# A nanobody against a DUF4440 protein from Nocardia

The surface this nanobody covered on the DUF4440 domain-containing protein from Nocardia combined helices, strands and the loops between them, mixing nonpolar side chains with charged ones. All structures and outcomes here were computed, not measured, with each effect inferred from how a modelled interface compared with the previous best.

Target sequence: MPDTWSDPLDPVTEIEKAHALLATWLGSEAPRQIFDEFARTLHVAFTMVTIDGTTVDRAELLEGLPAARNSRPGLVIEISQARILVGTAELVVVRFLERHRLADAHTDRSVTAVLSVDEVRGFSWRALQETAVAD

Starting nanobody: EVQLVESGGGVVQPGGSLRLSCAASGSIPYPDLMAWYRQAPGKQRELVALIFSSGSTSSADSVKGRFTISRVNAKDTVYLQMNSLRPEDTALYYCYMDTLSFPLLYDYWGQGTLVTVSS

Backbone model:
Amino acid sequence: MPDTWSDPLDPVTEIEKAHALLATWLGSEAPRQIFDEFARTLHVAFTMVTIDGTTVDRAELLEGLPAARNSRPGLVIEISQARILVGTAELVVVRFLERHRLADAHTDRSVTAVLSVDEVRGFSWRALQETAVAD
Amino acid sequence: EVQLVESGGGVVQPGGSLRLSCAASGSIPYPDLMAWYRQAPGKQRELVALIFSSGSTSSADSVKGRFTISRVNAKDTVYLQMNSLRPEDTALYYCYMDTLSFPLLYDYWGQGTLVTVSS
């Protein structure tokens, strides 16, 4: 039974949107509005574990992002292999491949993430962990 | 403070080869991207080649097939093998390394090594 319109609460759409904002910030002289929009995707209690095993909270991430503005000019982030592992009324657990591409070079991260669900506001990023993918 | 030190520049005839090396004077935590840039007199600095810690590489169209970038992750060292050199490759060549480990970005630049290709 195909649905002929996009579901605005599709977690894959949210994953792609958040990473498009991040890629714009990292990859260009992006205006402040891009940073503000990215910050709004994050739950107030957001935490992540980076590829080097460091735990970072929302405040630490947002304090560091200004220095990373346009640090990778032309960066594209491509999301693939998205799988919903668990879906409830309150939470979605997803797994996906996050490819960072500069011209014809790339580096990959495997991500497991928890998105909080709000019936009115959509998704917010509650937690995530990245693992480097070796070639 | 960590400094990047380039070596291997010099004067070479067209068609010749040079190998540039760049090493960090200290330890750089988890360098993800290493690259070579160049700047010819009167021109803007341009990317020559880059390499991720994964080993994935990209080169500018003007040097594809002639220049090869490589790295040794354990030594925080990056190389540029330059073959079939042309006068238009004459430039100051800069080494670049960065980390992108949230929340912090650290980037490092070398002071440059001069390559002159004279006819």

Residues are numbered sequentially along each chain, not by an antibody scheme. Every substitution was made in the binder, on the best design so far, called the parent.

## The three CDRs at the interface

Y30P with F52L was predicted to bind much more weakly. In the parent, binder Y30 lay against target D52, and binder F52 covered target L102, A105, H106 and T107. The variant could not be placed reliably on the target. Both substitutions removed an aromatic ring, but their effects could not be separated.

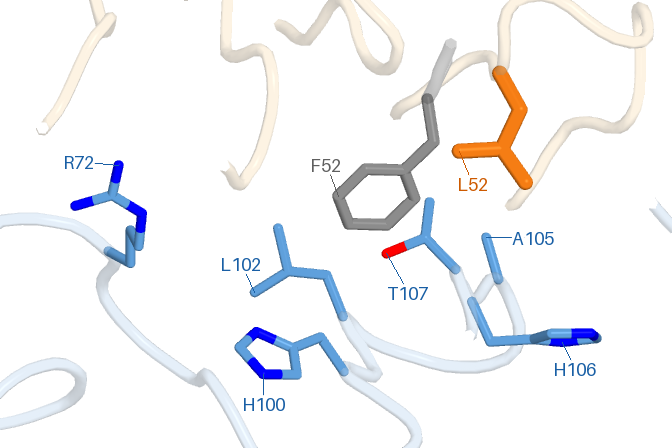
F52L near target L102, A105, H106 and T107, with the old side chain gray, the new one orange and target residues blue. Only one of the repeated predictions is pictured each time, with dashes for its possible hydrogen bonds; the description keeps to bonds found in a majority of the models.

L50K with L105M came out far behind in the prediction, also without a dependable binding mode. Binder L50 in CDR2 had touched target L102, while L105 in CDR3 met target A68 and S71. A charge beside a leucine may have been costly, though the methionine could also have contributed.

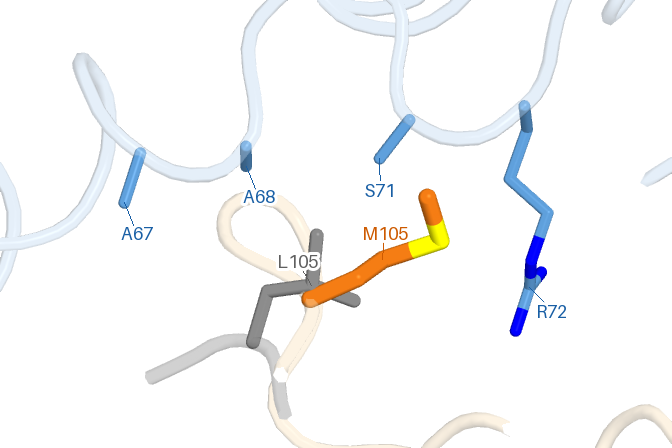
L105M, laid onto the parent's pose, near target A68, S71 and R72.

S54N with Y96H was predicted to bind more tightly, and became the parent. In CDR2, N54 kept the serine's hydrogen bond to the backbone of target H106 and added one to target D135. Binder Y96 had only grazed target S71, and H96 made no lasting contact. The amide's longer reach offered a plausible explanation, although it was not tested alone and some packing was lost elsewhere.

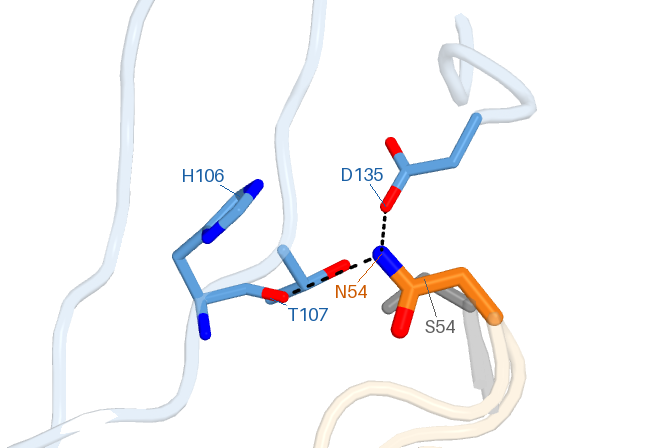
S54N beside target H106, T107 and D135.

The pair L50D and L100Q was predicted to be very harmful, and its position on the target was uncertain. Binder L50 had met target L102. In CDR3, L100 had nestled against target L26, R72 and H100, with its backbone hydrogen-bonded to target R109. Making these leucines polar probably removed useful hydrophobic contact.

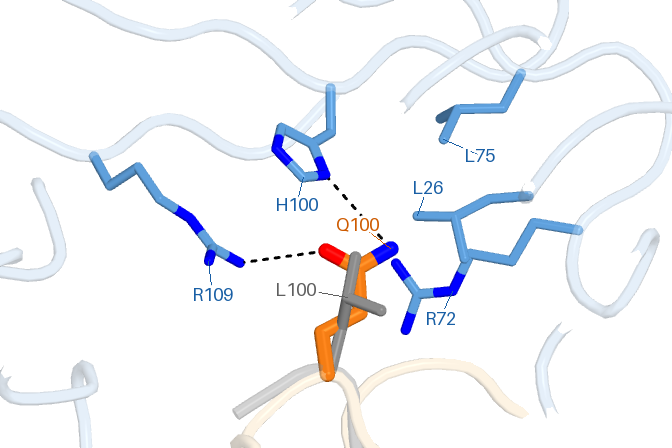
L100Q among target L26, R72, H100 and R109.

F52R with P103I fell far behind in the prediction and gave no trustworthy complex. Arginine replaced the ring covering target L102 and A105 through T107. Binder P103 had no consistent contact in this parent, but replacing a proline can reshape a loop, so either change could have mattered.

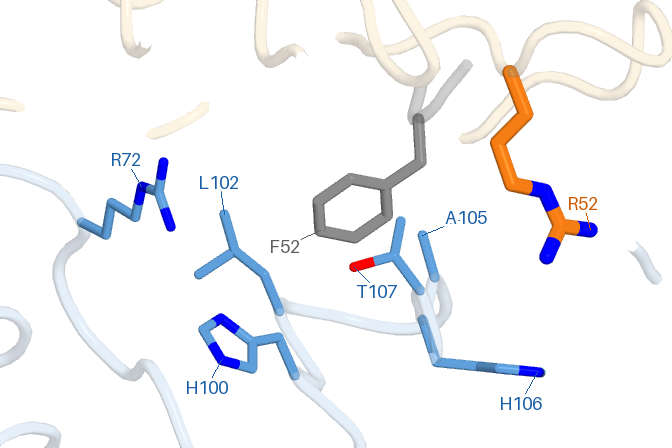
F52R near target L102, A105, H106 and T107.

L104F alone was predicted to be harmless, with no clear gain, and was not kept. The CDR3 leucine had made no regular contact, and the phenylalanine merely brushed target V56. Meanwhile, the backbone hydrogen bond from binder L100 to target R109 disappeared.

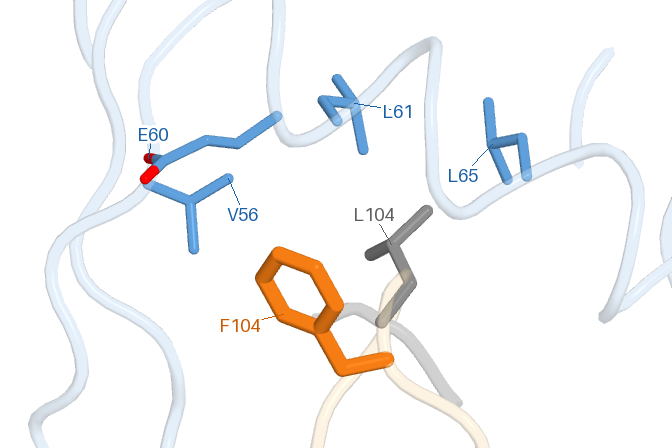
L104F near target V56, E60, L61 and L65.

## CDR2 and the target stretch from L102 to T107

With L50F and S56K, the nanobody was predicted to bind far more weakly. F50 extended its contacts from target L102 to A103 and A105. K56 formed a salt bridge with target D135 and still hydrogen-bonded to H106, though the serine's bond to that residue's backbone and its contact with A105 were gone. Binder S58 shifted its grip on target D104, and framework K64 lost its salt bridge there. The larger side chains may have disturbed a close fit despite adding contacts.

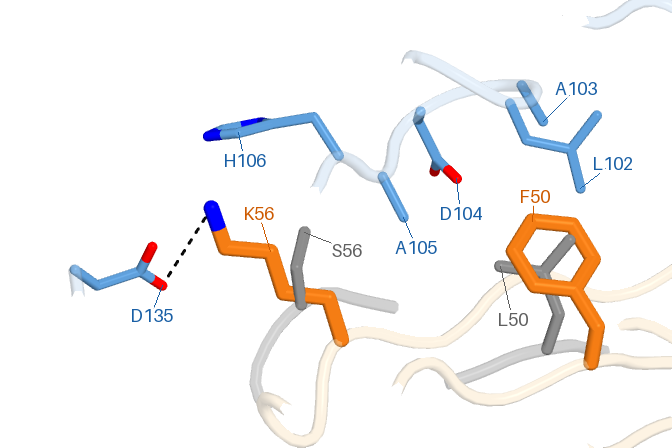
S56K and L50F beside target L102 through H106 and D135.

F52G with L105M was predicted to be strongly harmful. Glycine only skimmed target A105, H106 and T107 and no longer reached L102. M105 met target L26 and R72 in place of A68 and S71. The whole binder shifted, and its D32 traded a salt bridge with target R72 for one with R109. Losing the ring plausibly removed a support for the original orientation, though the methionine's share was unknown.

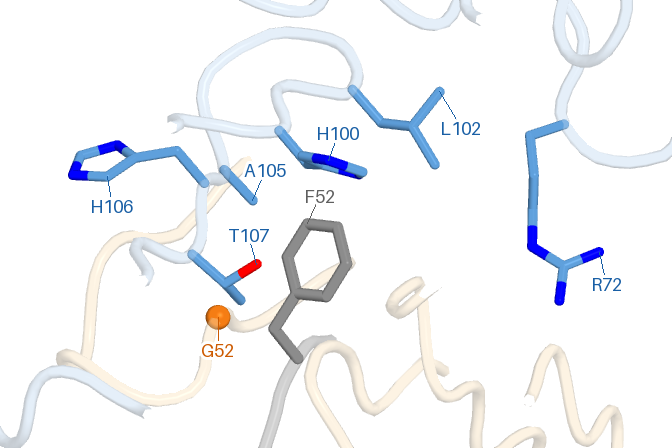
F52G near target L102, A105, H106 and T107.

N54F with D98E came out behind in the prediction. F54 touched target A132 and hydrogen-bonded through its backbone to T107, but gave up the asparagine's bonds to target H106 and D135. In CDR3, E98 preserved the salt bridge with target R72, while nearby L100 lost its backbone bond to target R109. Either the lost amide or the longer acid could have been responsible.

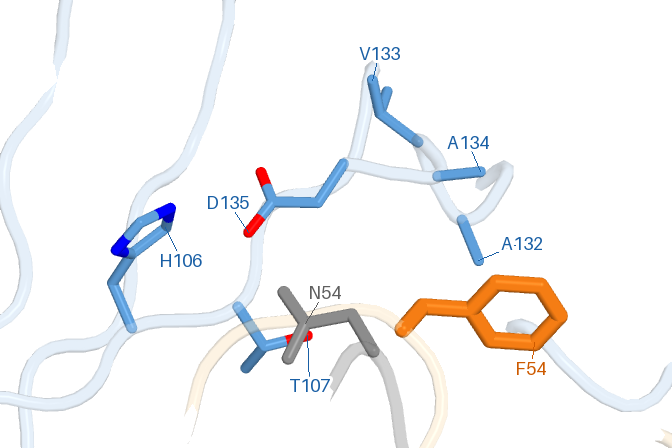
N54F near target H106, T107, A132 and D135.

## CDR3, the target helices and R72

P103G was predicted to bind more tightly and was carried forward. Where proline had made no persistent contact, glycine came lightly against target L22, L26, L61, L65 and A68. CDR1 also gained contacts: P29 with target D52, Y30 with target A132, and D32 through a salt bridge with target R109. Glycine's small size and backbone freedom probably let CDR3 settle closer to the helices.

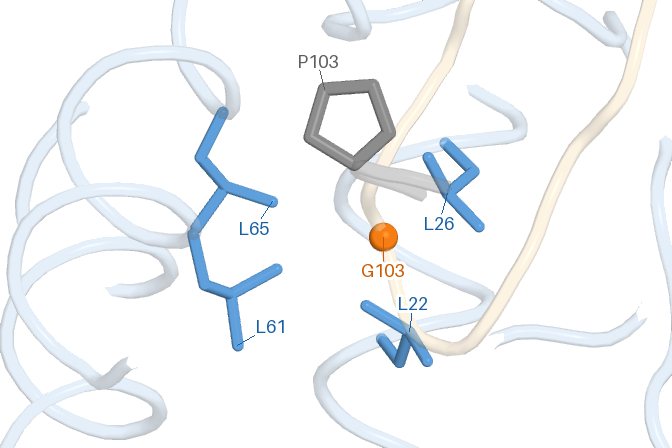
P103G, with the two binders overlaid, near target L22, L26, L61 and L65.

D98Y by itself was predicted to be very harmful. Tyrosine still lay against target R72 but could not replace the aspartate's salt bridge. Binder L33 and L100 both lost contact with that arginine, and a new hydrogen bond to it from binder H96 did not make up the difference. The aspartate seemed to hold R72 where its neighbours could pack around it.

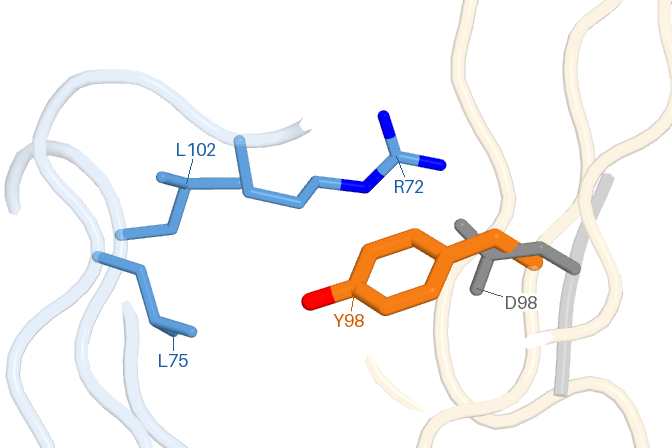
D98Y near target R72, L75 and L102.

Binding was predicted to be weaker with G103D. Aspartate pressed against target L61 and L65, where glycine had made only light contact. A carboxylate among leucines likely paid for shedding water without finding a partner, and the loop also lost glycine's flexibility.

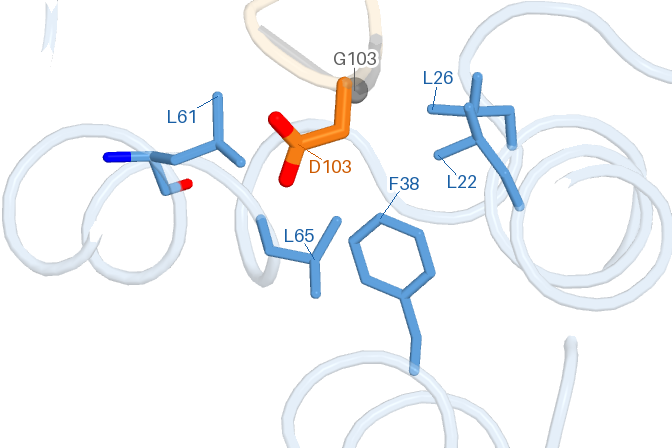
G103D among target L22, L26, F38, L61 and L65.

S58R with L100M came out behind in the prediction. M100 retained the leucine's contacts with target L26, R72 and R109. In CDR2, R58 lay against target L102, whereas serine had touched target D104. The contacts of binder L50 with target L102, L33 with target R72, and K64 with target D104 all vanished. Crowding by the arginine was a reasonable but unproven explanation.

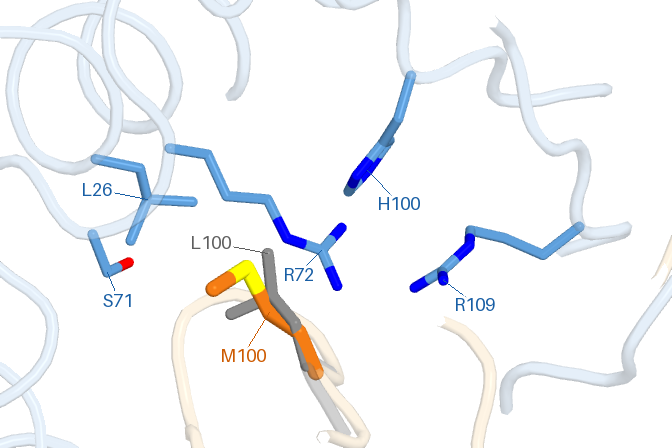
L100M near target L26, R72, H100 and R109.

F52S with D98Y was predicted to bind much more weakly. S52 hydrogen-bonded to the backbone of target H106 but gave up the ring's broad coverage, and Y98 again touched target R72 without a salt bridge. Because D98Y alone had already caused a large predicted loss, this variant said little about the serine.

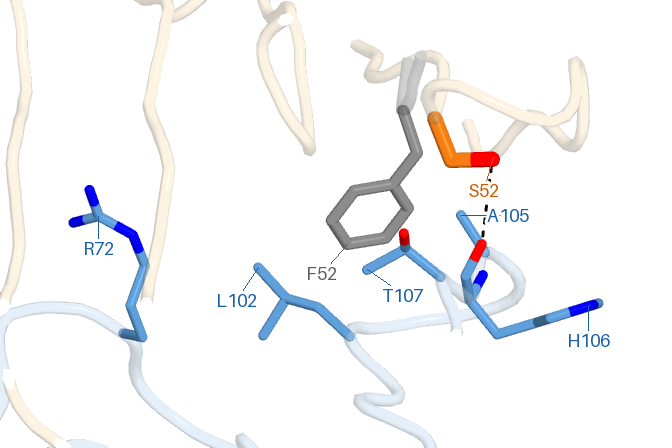
F52S near target L102, A105, H106 and T107.

## CDR1, CDR3 and the region around target D52

Y30F with L105A landed far behind in the prediction. F30 stayed against target I51 and D52 but lost A132, while A105 no longer reached target A68 or S71. Binder F102 also lost contact with target F46 and W125. Shortening L105 may have loosened the seating of CDR3, although the missing tyrosine hydroxyl could have mattered too.

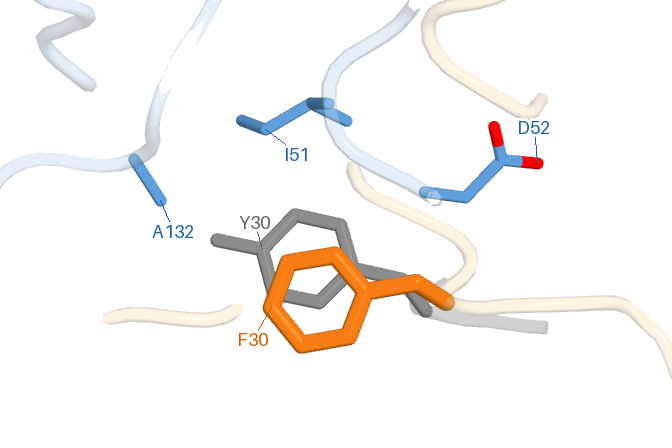
Y30F beside target I51, D52 and A132.

L104F with Y106K was predicted to be helpful, and the pair entered the parent. Leucine had touched target V56, and F104 now reached M48 and L61 as well. Binder Y106 had no stable contact, whereas K106 formed a salt bridge with target D52 and a hydrogen bond to T54. Binder T99 also came against target D52. L104F had been neutral earlier, but in a parent with P103, so the gain could have come from the lysine, a better-seated ring, or both.

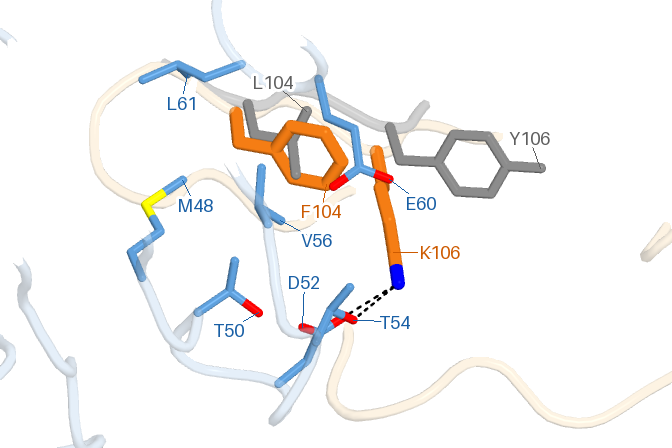
L104F and Y106K near target M48, D52, T54, V56 and L61.

H96Y with T99S came out about level in the prediction, so the parent stood. Neither histidine nor tyrosine at binder position 96 held a contact, and S99 only grazed target I51 and D52, where threonine had rested against D52. The neutral result suggested some tolerance at both positions.

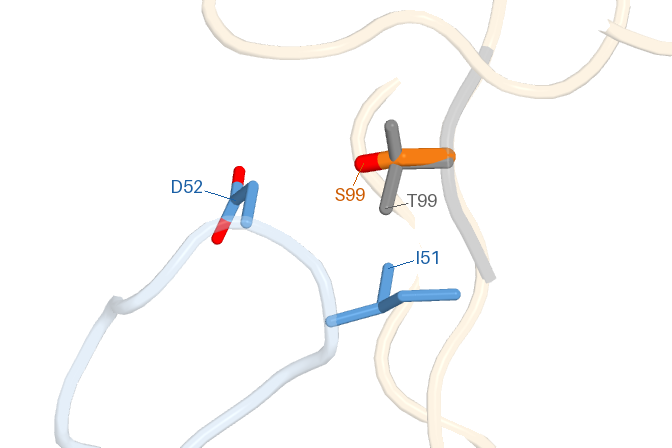
T99S beside target I51 and D52.

## The whole interface

The best design carried S54N, Y96H, P103G, L104F and Y106K. It was predicted to bind much more tightly than the starting nanobody, with a confidently modelled interface.

Final nanobody: EVQLVESGGGVVQPGGSLRLSCAASGSIPYPDLMAWYRQAPGKQRELVALIFSNGSTSSADSVKGRFTISRVNAKDTVYLQMNSLRPEDTALYYCHMDTLSFGFLKDYWGQGTLVTVSS

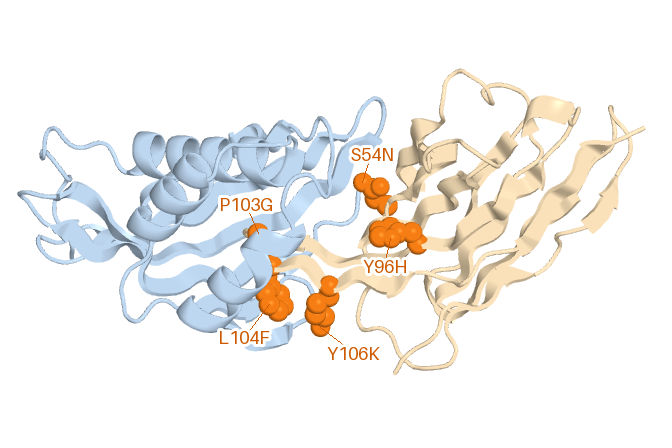
The final complex, with the target pale blue, the binder pale orange and side chains that differ from the start as orange spheres.

The predictions favored a CDR3 with large nonpolar side chains around a glycine at 103. Binder F102, never substituted, sat in a largely hydrophobic pocket that included target L22, F38, F46, M48, W125 and L128. It was flanked by binder L100 against target L26, F104 against target M48, V56 and L61, and L105 against target A68.

Around this core, the models favored complementary charges: an aspartate at binder 98 for target R72, D32 for target R109, and lysines at 64 and 106 for target D104 and D52. Along target L102 to T107, they favored leucine at binder 50, phenylalanine at 52 and compact polar residues at 54, 56 and 58, with Y30 of CDR1 covering target I51, D52 and A132.

The clearest things to avoid, on these predictions, were replacing the acid at binder 98 with an aromatic ring and putting an acid at 103. Every variant that altered binder L50, F52, L100 or L105 also fell behind, though always alongside a second substitution.